# Design review: a nanobody against a bacterial Tudor domain-containing protein

The target is a hypervirulence associated protein TUDOR domain-containing protein from bacteria; the chain used here may be only one domain of it. Tudor domains are small folds built mainly of beta strands.

Target sequence: MSDNYNIGAKVKWKWGNGWGRGKVDDRFTEKVTRKIEGNEVTRNADNDNPAYLIKQEDGDRVLKSHSEIEKDS

The site is mostly strand surface with short loops beside it. Trp13, Trp15, Ile36, Val41 and Val62 offer hydrophobic and aromatic surface. Around them sit charged residues: Glu37, Asp58 and Asp60 are acidic, while Arg43 and Lys64 are basic. Gly16, Asn17 and Gly18 form a loop next to Trp15.

The binder is a nanobody, a single antibody domain that contacts its target mainly through three loops, CDR1, CDR2 and CDR3. Residues are numbered sequentially along each chain.

Starting binder sequence: QVKLEESGGGSVQTGGSLRLTCAASGRTFRLKVIGWFRQAPGKEREFVSGILLKGGLTGYADSVKGRFTISRDNAKNTVDLQMNSLKPEDTAIYYCAAAPYPDFYLDERYYKYWGQGTQVTVSS

A model of the two together, with the target as the first chain:
Amino acid sequence: MSDNYNIGAKVKWKWGNGWGRGKVDDRFTEKVTRKIEGNEVTRNADNDNPAYLIKQEDGDRVLKSHSEIEKDS
Amino acid sequence: QVKLEESGGGSVQTGGSLRLTCAASGRTFRLKVIGWFRQAPGKEREFVSGILLKGGLTGYADSVKGRFTISRDNAKNTVDLQMNSLKPEDTAIYYCAAAPYPDFYLDERYYKYWGQGTQVTVSS
């Protein structure tokens, strides 16, 4: 089983030929929808594939499933 | 409240180059991503290239990697698409699009603002 990320964990995700990066602000194990910059973003979270609200260094936020991110060490 | 205007389209022969420009005006401070999409006759619109305005990450469809380069000029509020080594299959209407969300750059549903399109025609 993959380990869930804790609040404050550094994570990254593929963005083009590089990586988006940020820190976990929140974790959800149920379907979650957030309105971010005027867009409703939904993830179908569960215990096996949680969703995370992630804050980037510039203050922007993204909502990503566990399966869409990896540890940024 | 955001207007996008494409320019630089036209006709070239196979192997030629064109440079497209997307000019953004209006309330642009909330934009996070500028993308280029294209639609060939009889086909669905497809992602071509995108740029994350803060930090400058770029992405490209596999079909254009190594031939197209996306870049931006924040002072002019423009994003350019340099298209080199053009092929007949690049013939399409090219659209500039903008999104206020800094992810899902491949998904046209997240792009809130769209230009009118500019025609690119590549002949044999």

In the starting model, CDR1 placed Lys32 by Asp60 and Val33 on Trp15. CDR2 added Leu52 and Leu57 on Trp15, and CDR3 covered much of the rest. Every structure and every binding change described here came from a prediction model's own scoring of the interface; nothing was tested at the bench. Each candidate was compared with the template, meaning the best design at that point.

## The Asp60 edge and the Trp15 face

The first candidate was K32Y, in the binder's CDR1. Carrying it, the nanobody was predicted to be a much weaker binder than the template, which stayed as it was. Lys32 had formed a salt bridge with the target's Asp60. With Tyr32 the model settled on no reliable pose, so no new contacts can be read. The likely reason is charge: tyrosine is neutral and cannot replace lysine's attraction to an acidic residue.

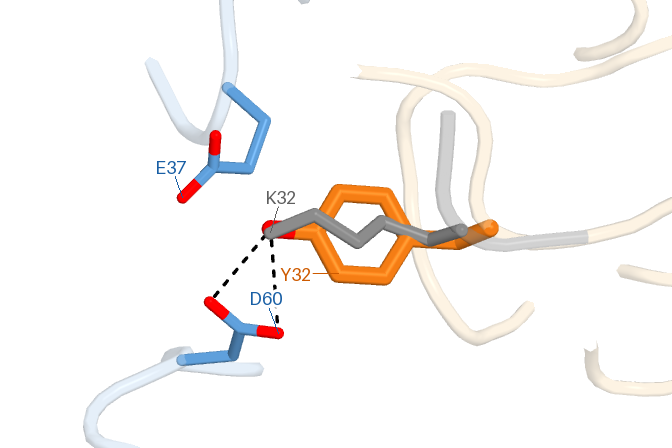
K32Y in close-up, with the old side chain gray, the new one orange, and the target's Glu37 and Asp60 blue. Here and below, any dashes link polar atoms that lie close in one sampled model; only those that persist from model to model count as bonds in the text.

The next replacement was L57G, in CDR2. After it, the predicted affinity for the target was far lower, and the template was kept. Leu57 had rested against the target's Trp15 and Gly18. Glycine has no side chain to cover that hydrophobic surface, which probably accounts for much of the drop. The model again gave no dependable pose for the variant.

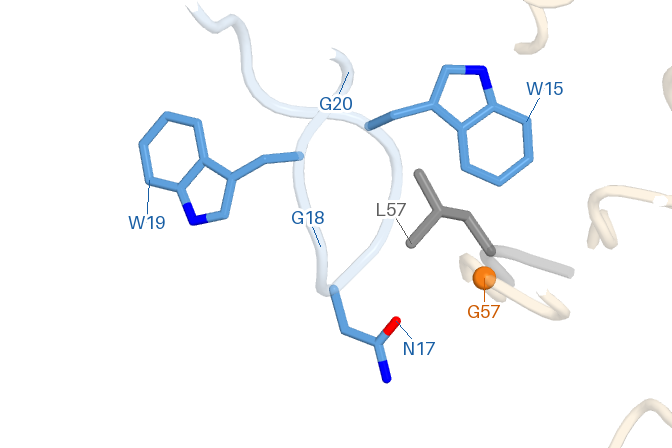
L57G in close-up, with the target's Trp15, Gly18 and neighboring residues.

## Along CDR3

P100L came next, in CDR3. Swapped into the template, it was predicted to boost binding, and it was carried forward. Position 100 itself changed little: both proline and leucine made only light contact with the target's Glu37 and Asn39. Elsewhere, the binder's Lys54 gained a salt bridge with Asp58, and its Pro102 came to rest on Val62. The gain may therefore be indirect, through small shifts in the loops.

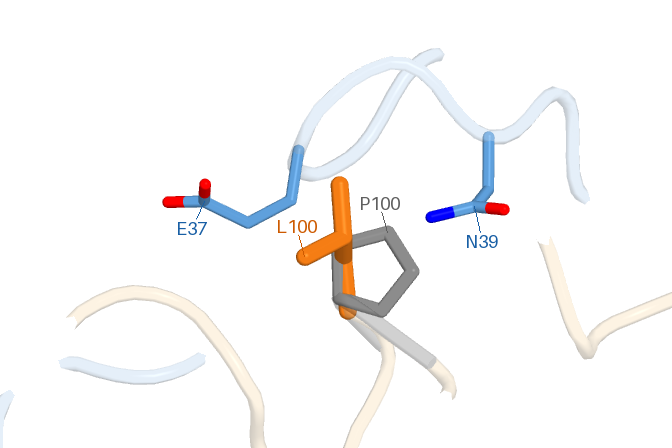
P100L in close-up, with the target's Glu37 and Asn39.

The following candidate was Y105Q, also in CDR3. With it in place, predicted binding fell, and the template was retained. Tyr105 had lain against the target's Trp15 and hydrogen-bonded to the backbone of Gly16; Gln105 held no lasting contact. Other CDR3 residues picked up contacts with Trp13, Trp15 and Asn39, but CDR2 lost its Lys54 salt bridge with Asp58 and a backbone hydrogen bond from Thr58 to Asn17. Glutamine lacks the aromatic ring that suited Trp15, a plausible cause of the decline.

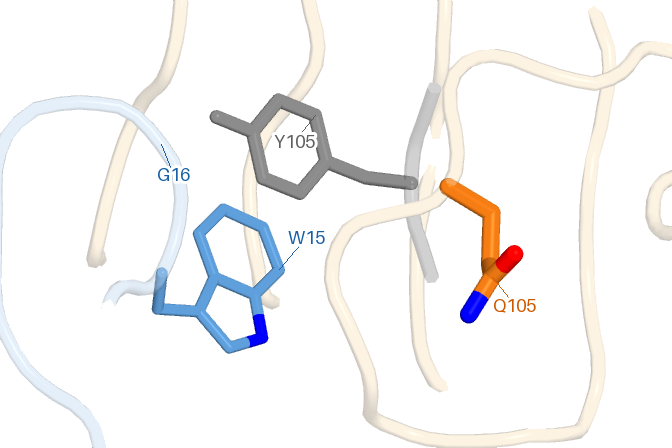
Y105Q in close-up, with the target's Trp15 and Gly16.

D103M replaced an acidic CDR3 residue with a hydrophobic one. Introduced into this binder, it was a severe setback for predicted binding, and it was not kept. Asp103 had formed a salt bridge with the target's Lys64. Methionine carries no charge to answer that lysine, which probably explains the loss. No trustworthy pose emerged for the variant, so its own contacts remain unknown.

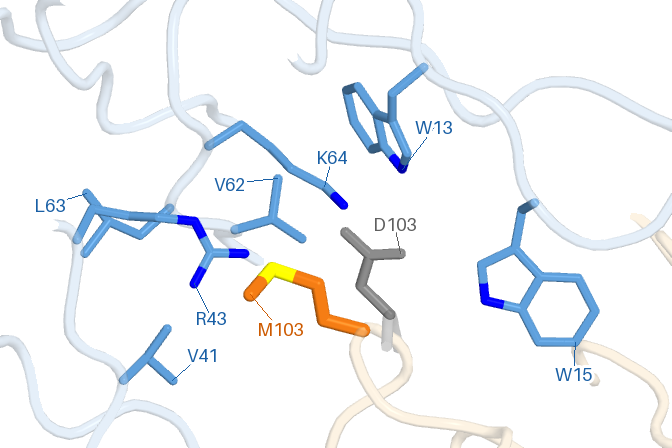
D103M in close-up, with the target's Lys64, Arg43, Val62 and nearby residues.

## The CDR2 tip and its neighbors

G55N changed the tip of CDR2. From what the model said, it likely enhanced binding by a large margin, and it joined P100L in the template. Neither Gly55 nor Asn55 kept a steady contact with the target. Next door, though, the binder's Lys54 gained a hydrogen bond to Gln56 and a salt bridge with Asp60. The benefit thus looks indirect, perhaps because asparagine favors a loop shape that presents Lys54 better.

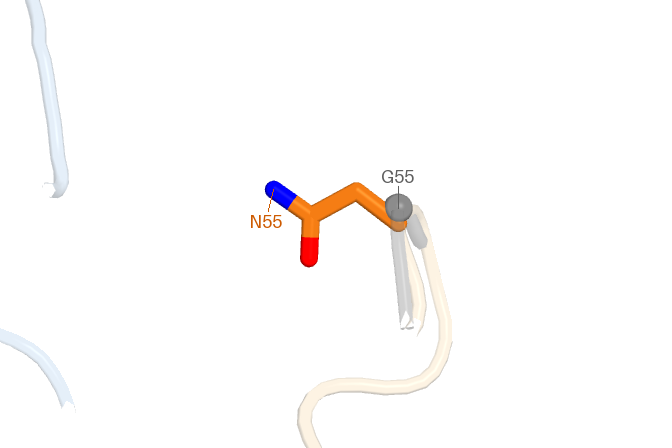
G55N in close-up, at a position with no target residue close enough to be drawn.

Y110F removed a hydroxyl group from CDR3. Carrying it, the nanobody was probably no different a binder from the template, which was left unchanged. Tyr110 had only brushed the target's Asn39, Glu40 and Val41, while Phe110 sat more firmly on Asn39 and Val41. The ring was kept in both versions, and the hydroxyl seems to matter little here.

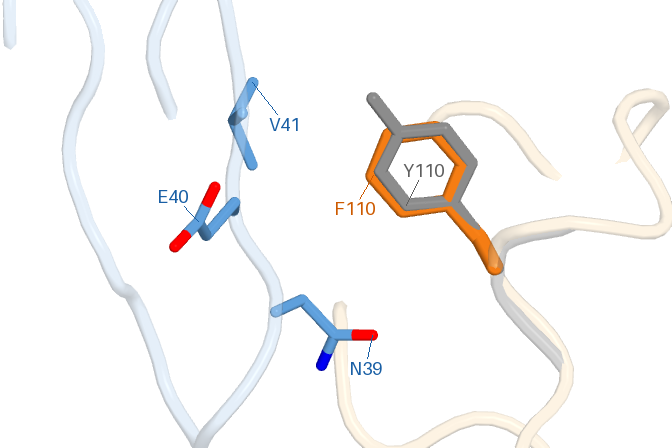
Y110F in close-up, with the target's Asn39, Glu40 and Val41.

L57I returned to the CDR2 position that faces Trp15. After this replacement, the predicted affinity was lower, and leucine stayed in the template. Isoleucine touched the same two target residues, Trp15 and Gly18, so the listed contacts do not explain the decline. The two side chains are equal in size but branch differently, and a poorer fit is possible.

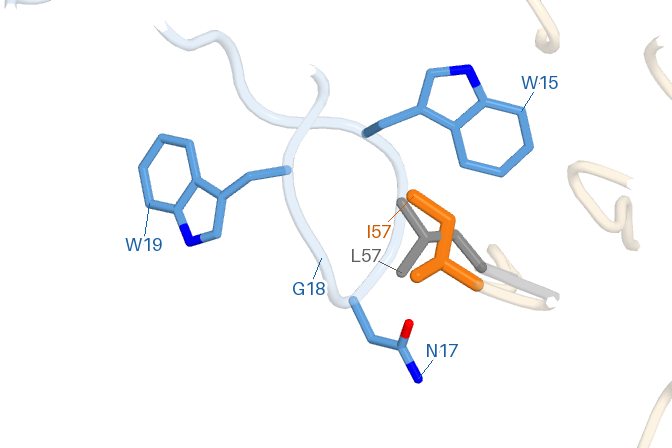
L57I in close-up, with the target's Trp15, Asn17, Gly18 and Trp19.

## CDR3 over the strands

P102Y put a large aromatic residue in CDR3. Swapped into the template, it was predicted to impair binding, and it was set aside. Pro102 had made a backbone hydrogen bond to the target's Trp15 and rested on Asp60 and Val62. Tyr102 kept that hydrogen bond and the Val62 contact, and added contacts with Trp13, Trp15 and Gln56. It lost its own contact with Asp60, however, and the binder's Lys32 no longer lay against that residue either. The disturbance near Asp60 may have outweighed the new contacts.

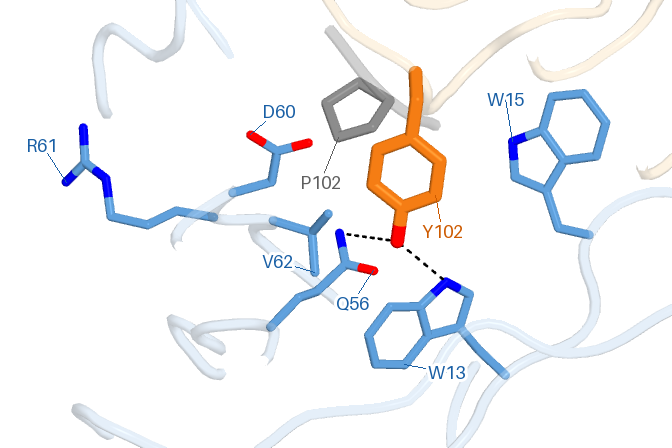
P102Y in close-up, with the target's Trp13, Trp15, Asp60, Val62 and nearby residues.

F104G stripped a large side chain from CDR3. With it in place, predicted binding rose, and it was added to the template alongside P100L and G55N. Phe104 had covered parts of the target's Val41, Arg43 and Lys64; Gly104 made no steady contact. The binder's Asp103 did gain contact with Val62, while Lys54 lost some contact with Asp58. These changes do not clearly explain the improvement, though they suggest that Phe104's contacts were worth little in the model.

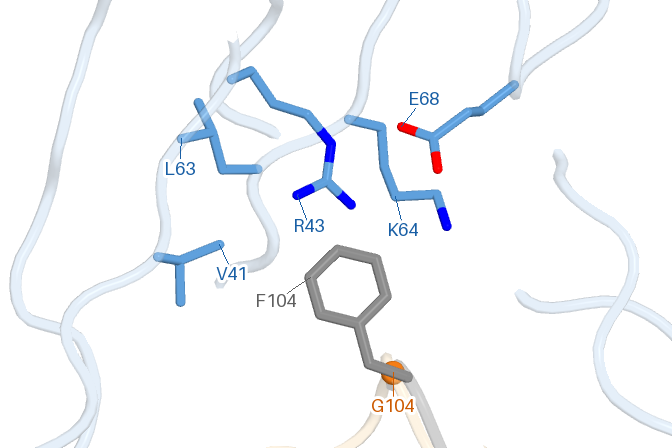
F104G in close-up, with the target's Val41, Arg43, Lys64 and nearby residues.

## CDR2 charge and CDR3 anchoring

K54P altered the CDR2 lysine. Introduced into this binder, it was a setback for predicted binding, and the template kept Lys54. That lysine had hydrogen-bonded to the target's Gln56 and formed salt bridges with Asp58 and Asp60. Pro54 only grazed Asp58. Proline has no positive charge to offer two acidic residues, which is the probable reason for the loss.

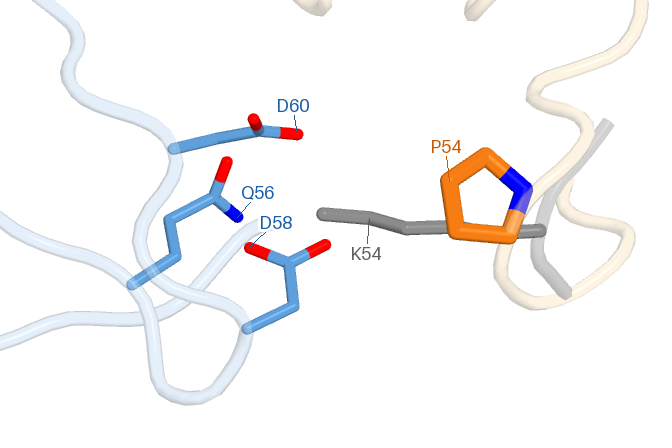
K54P in close-up, with the target's Gln56, Asp58 and Asp60.

Y101Q swapped a CDR3 aromatic residue for a polar one. From what the model said, it likely diminished binding severely, and it was rejected. Tyr101 had lain against the target's Ile36, Val41 and Val62 and hydrogen-bonded to the backbone of Leu63. No pose for the glutamine variant could be relied on. Glutamine is polar and has no ring, so it is probably a poor match for this hydrophobic patch.

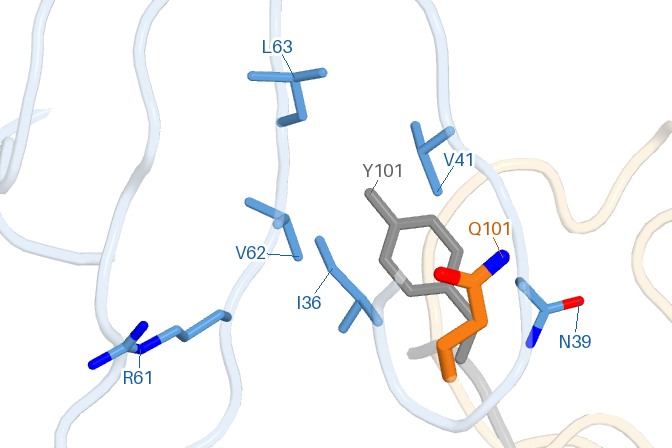
Y101Q laid onto the earlier design's pose, with the target's Ile36, Val41, Val62, Leu63 and nearby residues.

## The CDR2 floor beside Trp15

L57F placed an aromatic ring at the Trp15-facing position. Carrying it, the nanobody was probably no different a binder from the template, so leucine remained. Phe57 kept the contacts with the target's Trp15 and Gly18 and added Trp19. Phenylalanine is also large and hydrophobic, which likely let it stand in for leucine, but the extra contact brought no predicted gain.

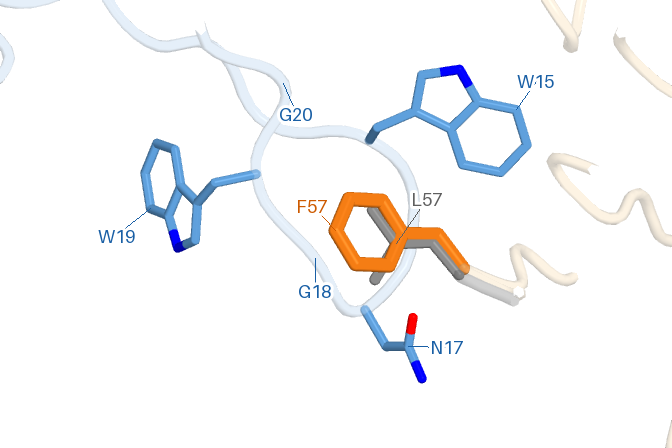
L57F in close-up, with the target's Trp15, Gly18, Trp19 and neighboring residues.

G50Y introduced a bulky residue at the start of CDR2. After it, the predicted affinity was far lower, and glycine was retained. Gly50 had made slight contact with the target's Trp15, and the tyrosine variant yielded no convincing pose. The probable problem is size, with too little room for a large ring so close to the tryptophan.

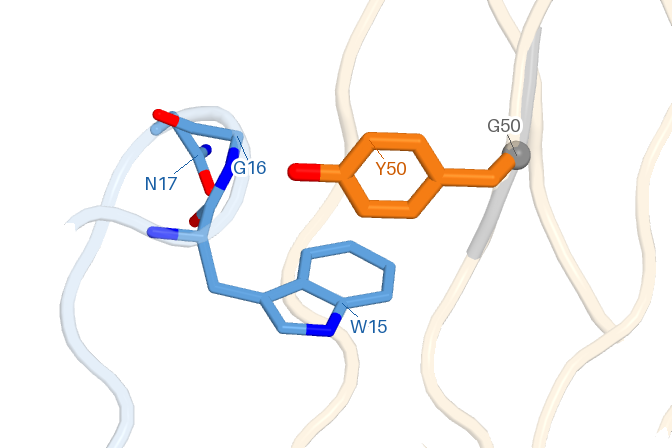
G50Y laid onto the earlier design's pose, with the target's Trp15, Gly16 and Asn17.

T58S trimmed a methyl group from CDR2. Swapped into the template, it was not expected to alter binding, and threonine stayed. The backbone hydrogen bonds to the target's Asn17 were preserved, while one made by the threonine side chain was no longer seen. The backbone pairing probably matters more here than the side chain.

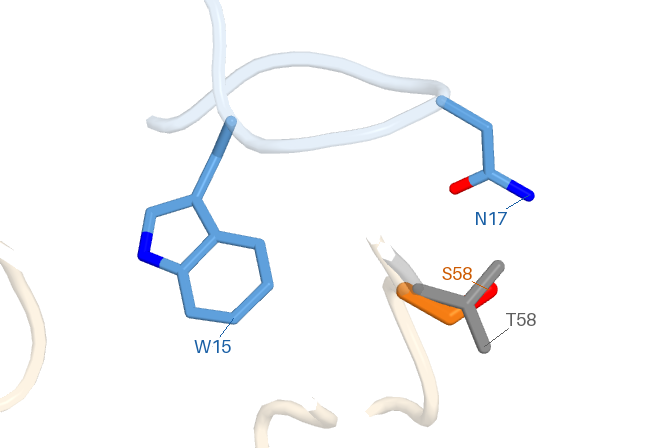
T58S in close-up, with the target's Trp15 and Asn17.

G50S tried a small side chain at position 50. With it in place, predicted binding stayed level, and the template did not change. Ser50 touched the target's Trp15 as lightly as glycine had, and the binder's Tyr105 gained contact with Gly16. Serine is far smaller than tyrosine, which fits the idea that size is the limit at this position.

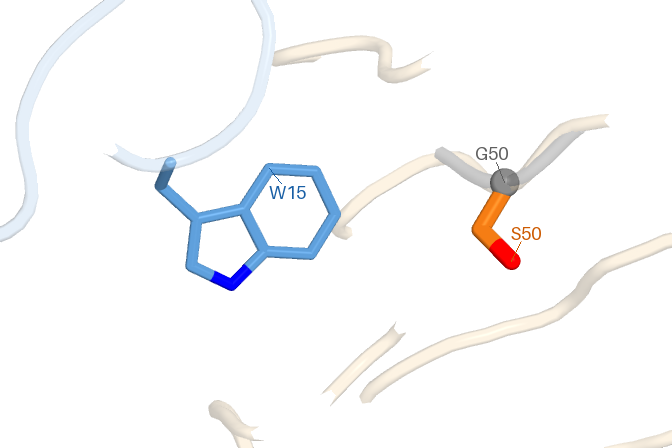
G50S in close-up, with the target's Trp15.

I51L exchanged one hydrophobic CDR2 residue for another. Introduced into this binder, it was a neutral change for predicted binding, and isoleucine was kept. Both side chains made only marginal contact with the target's Trp15. Their similar size and polarity probably explain why little changed.

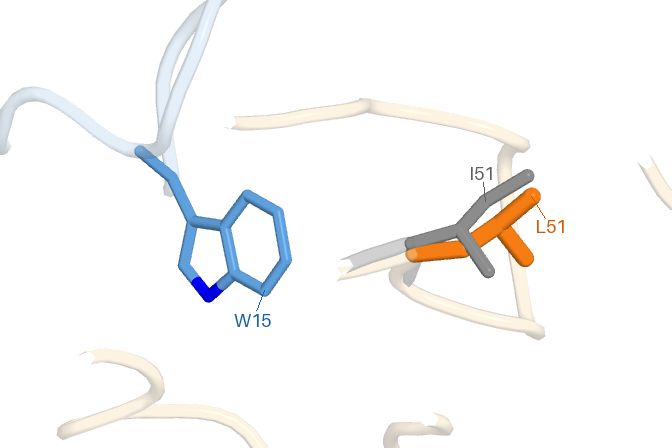
I51L in close-up, with the target's Trp15.

## CDR3 between Glu37 and Val62

L100F revisited the leucine brought in by P100L. From what the model said, it likely had no effect on binding, so Leu100 stayed. Leucine had only skimmed the target's Glu37, and phenylalanine sat against it more fully. An acidic residue gives a hydrophobic ring little to gain, which may be why the added contact did not help.

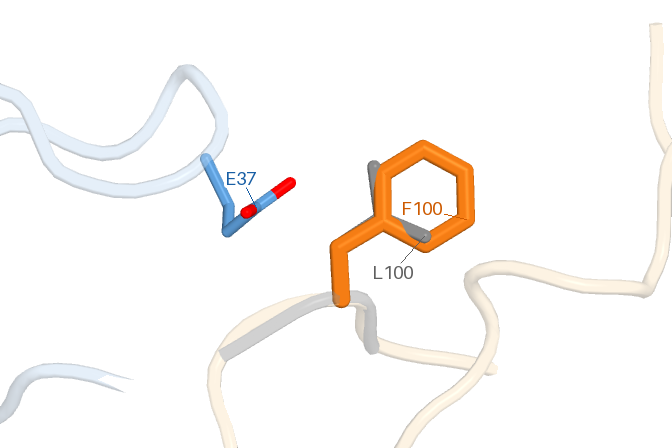
L100F in close-up, with the target's Glu37.

Y101E put a negative charge at the CDR3 tyrosine position. Carrying it, the nanobody was predicted to be a much weaker binder than the template, which again kept Tyr101. The contacts at stake were those with the target's Ile36, Val41 and Val62, plus the hydrogen bond to the backbone of Leu63. No firm pose was found for the variant. Like glutamine, glutamate is polar and lacks a ring, so it probably suits this hydrophobic patch poorly.

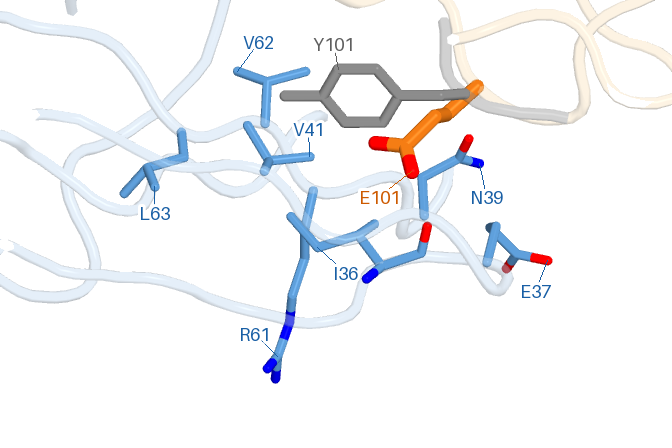
Y101E laid onto the earlier design's pose, with the target's Ile36, Val41, Val62, Leu63 and nearby residues.

## The resulting design

The best design overall carried P100L/G55N/F104G, and its predicted binding was far stronger than that of the starting binder.

Final binder sequence: QVKLEESGGGSVQTGGSLRLTCAASGRTFRLKVIGWFRQAPGKEREFVSGILLKNGLTGYADSVKGRFTISRDNAKNTVDLQMNSLKPEDTAIYYCAAALYPDGYLDERYYKYWGQGTQVTVSS

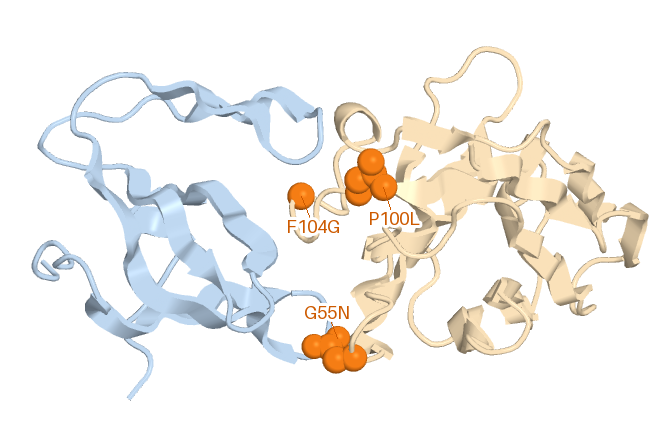
The whole final complex, with the target pale blue, the binder pale orange, and the side chains that differ from the start shown as orange spheres.

## What this target wants from a binder

The predictions favor a hydrophobic and aromatic center with matched charges around it. Tyr101 is a main anchor: it covers Ile36, Val41 and Val62, and both polar replacements were heavily penalized. Tyr105 should also stay aromatic against Trp15. Position 57 needs a sizable hydrophobic side chain; leucine and phenylalanine scored alike, isoleucine was worse, and glycine was much worse.

At the edges, charge matters. Positions 32 and 54 favor lysine facing Asp58 and Asp60, and position 103 favors aspartate facing Lys64. Replacements that removed these charges all lowered predicted binding.

Position 50 should stay small, since serine was tolerated and tyrosine was not. Bulk is also best avoided at position 102, where tyrosine made more contacts yet scored worse, and at position 104, where glycine was preferred to phenylalanine. Leucine at position 100 and asparagine at position 55 helped without strong contacts of their own, so their benefit is probably indirect. More contact did not always mean better predicted binding, and whether any of these designs truly binds remains to be tested.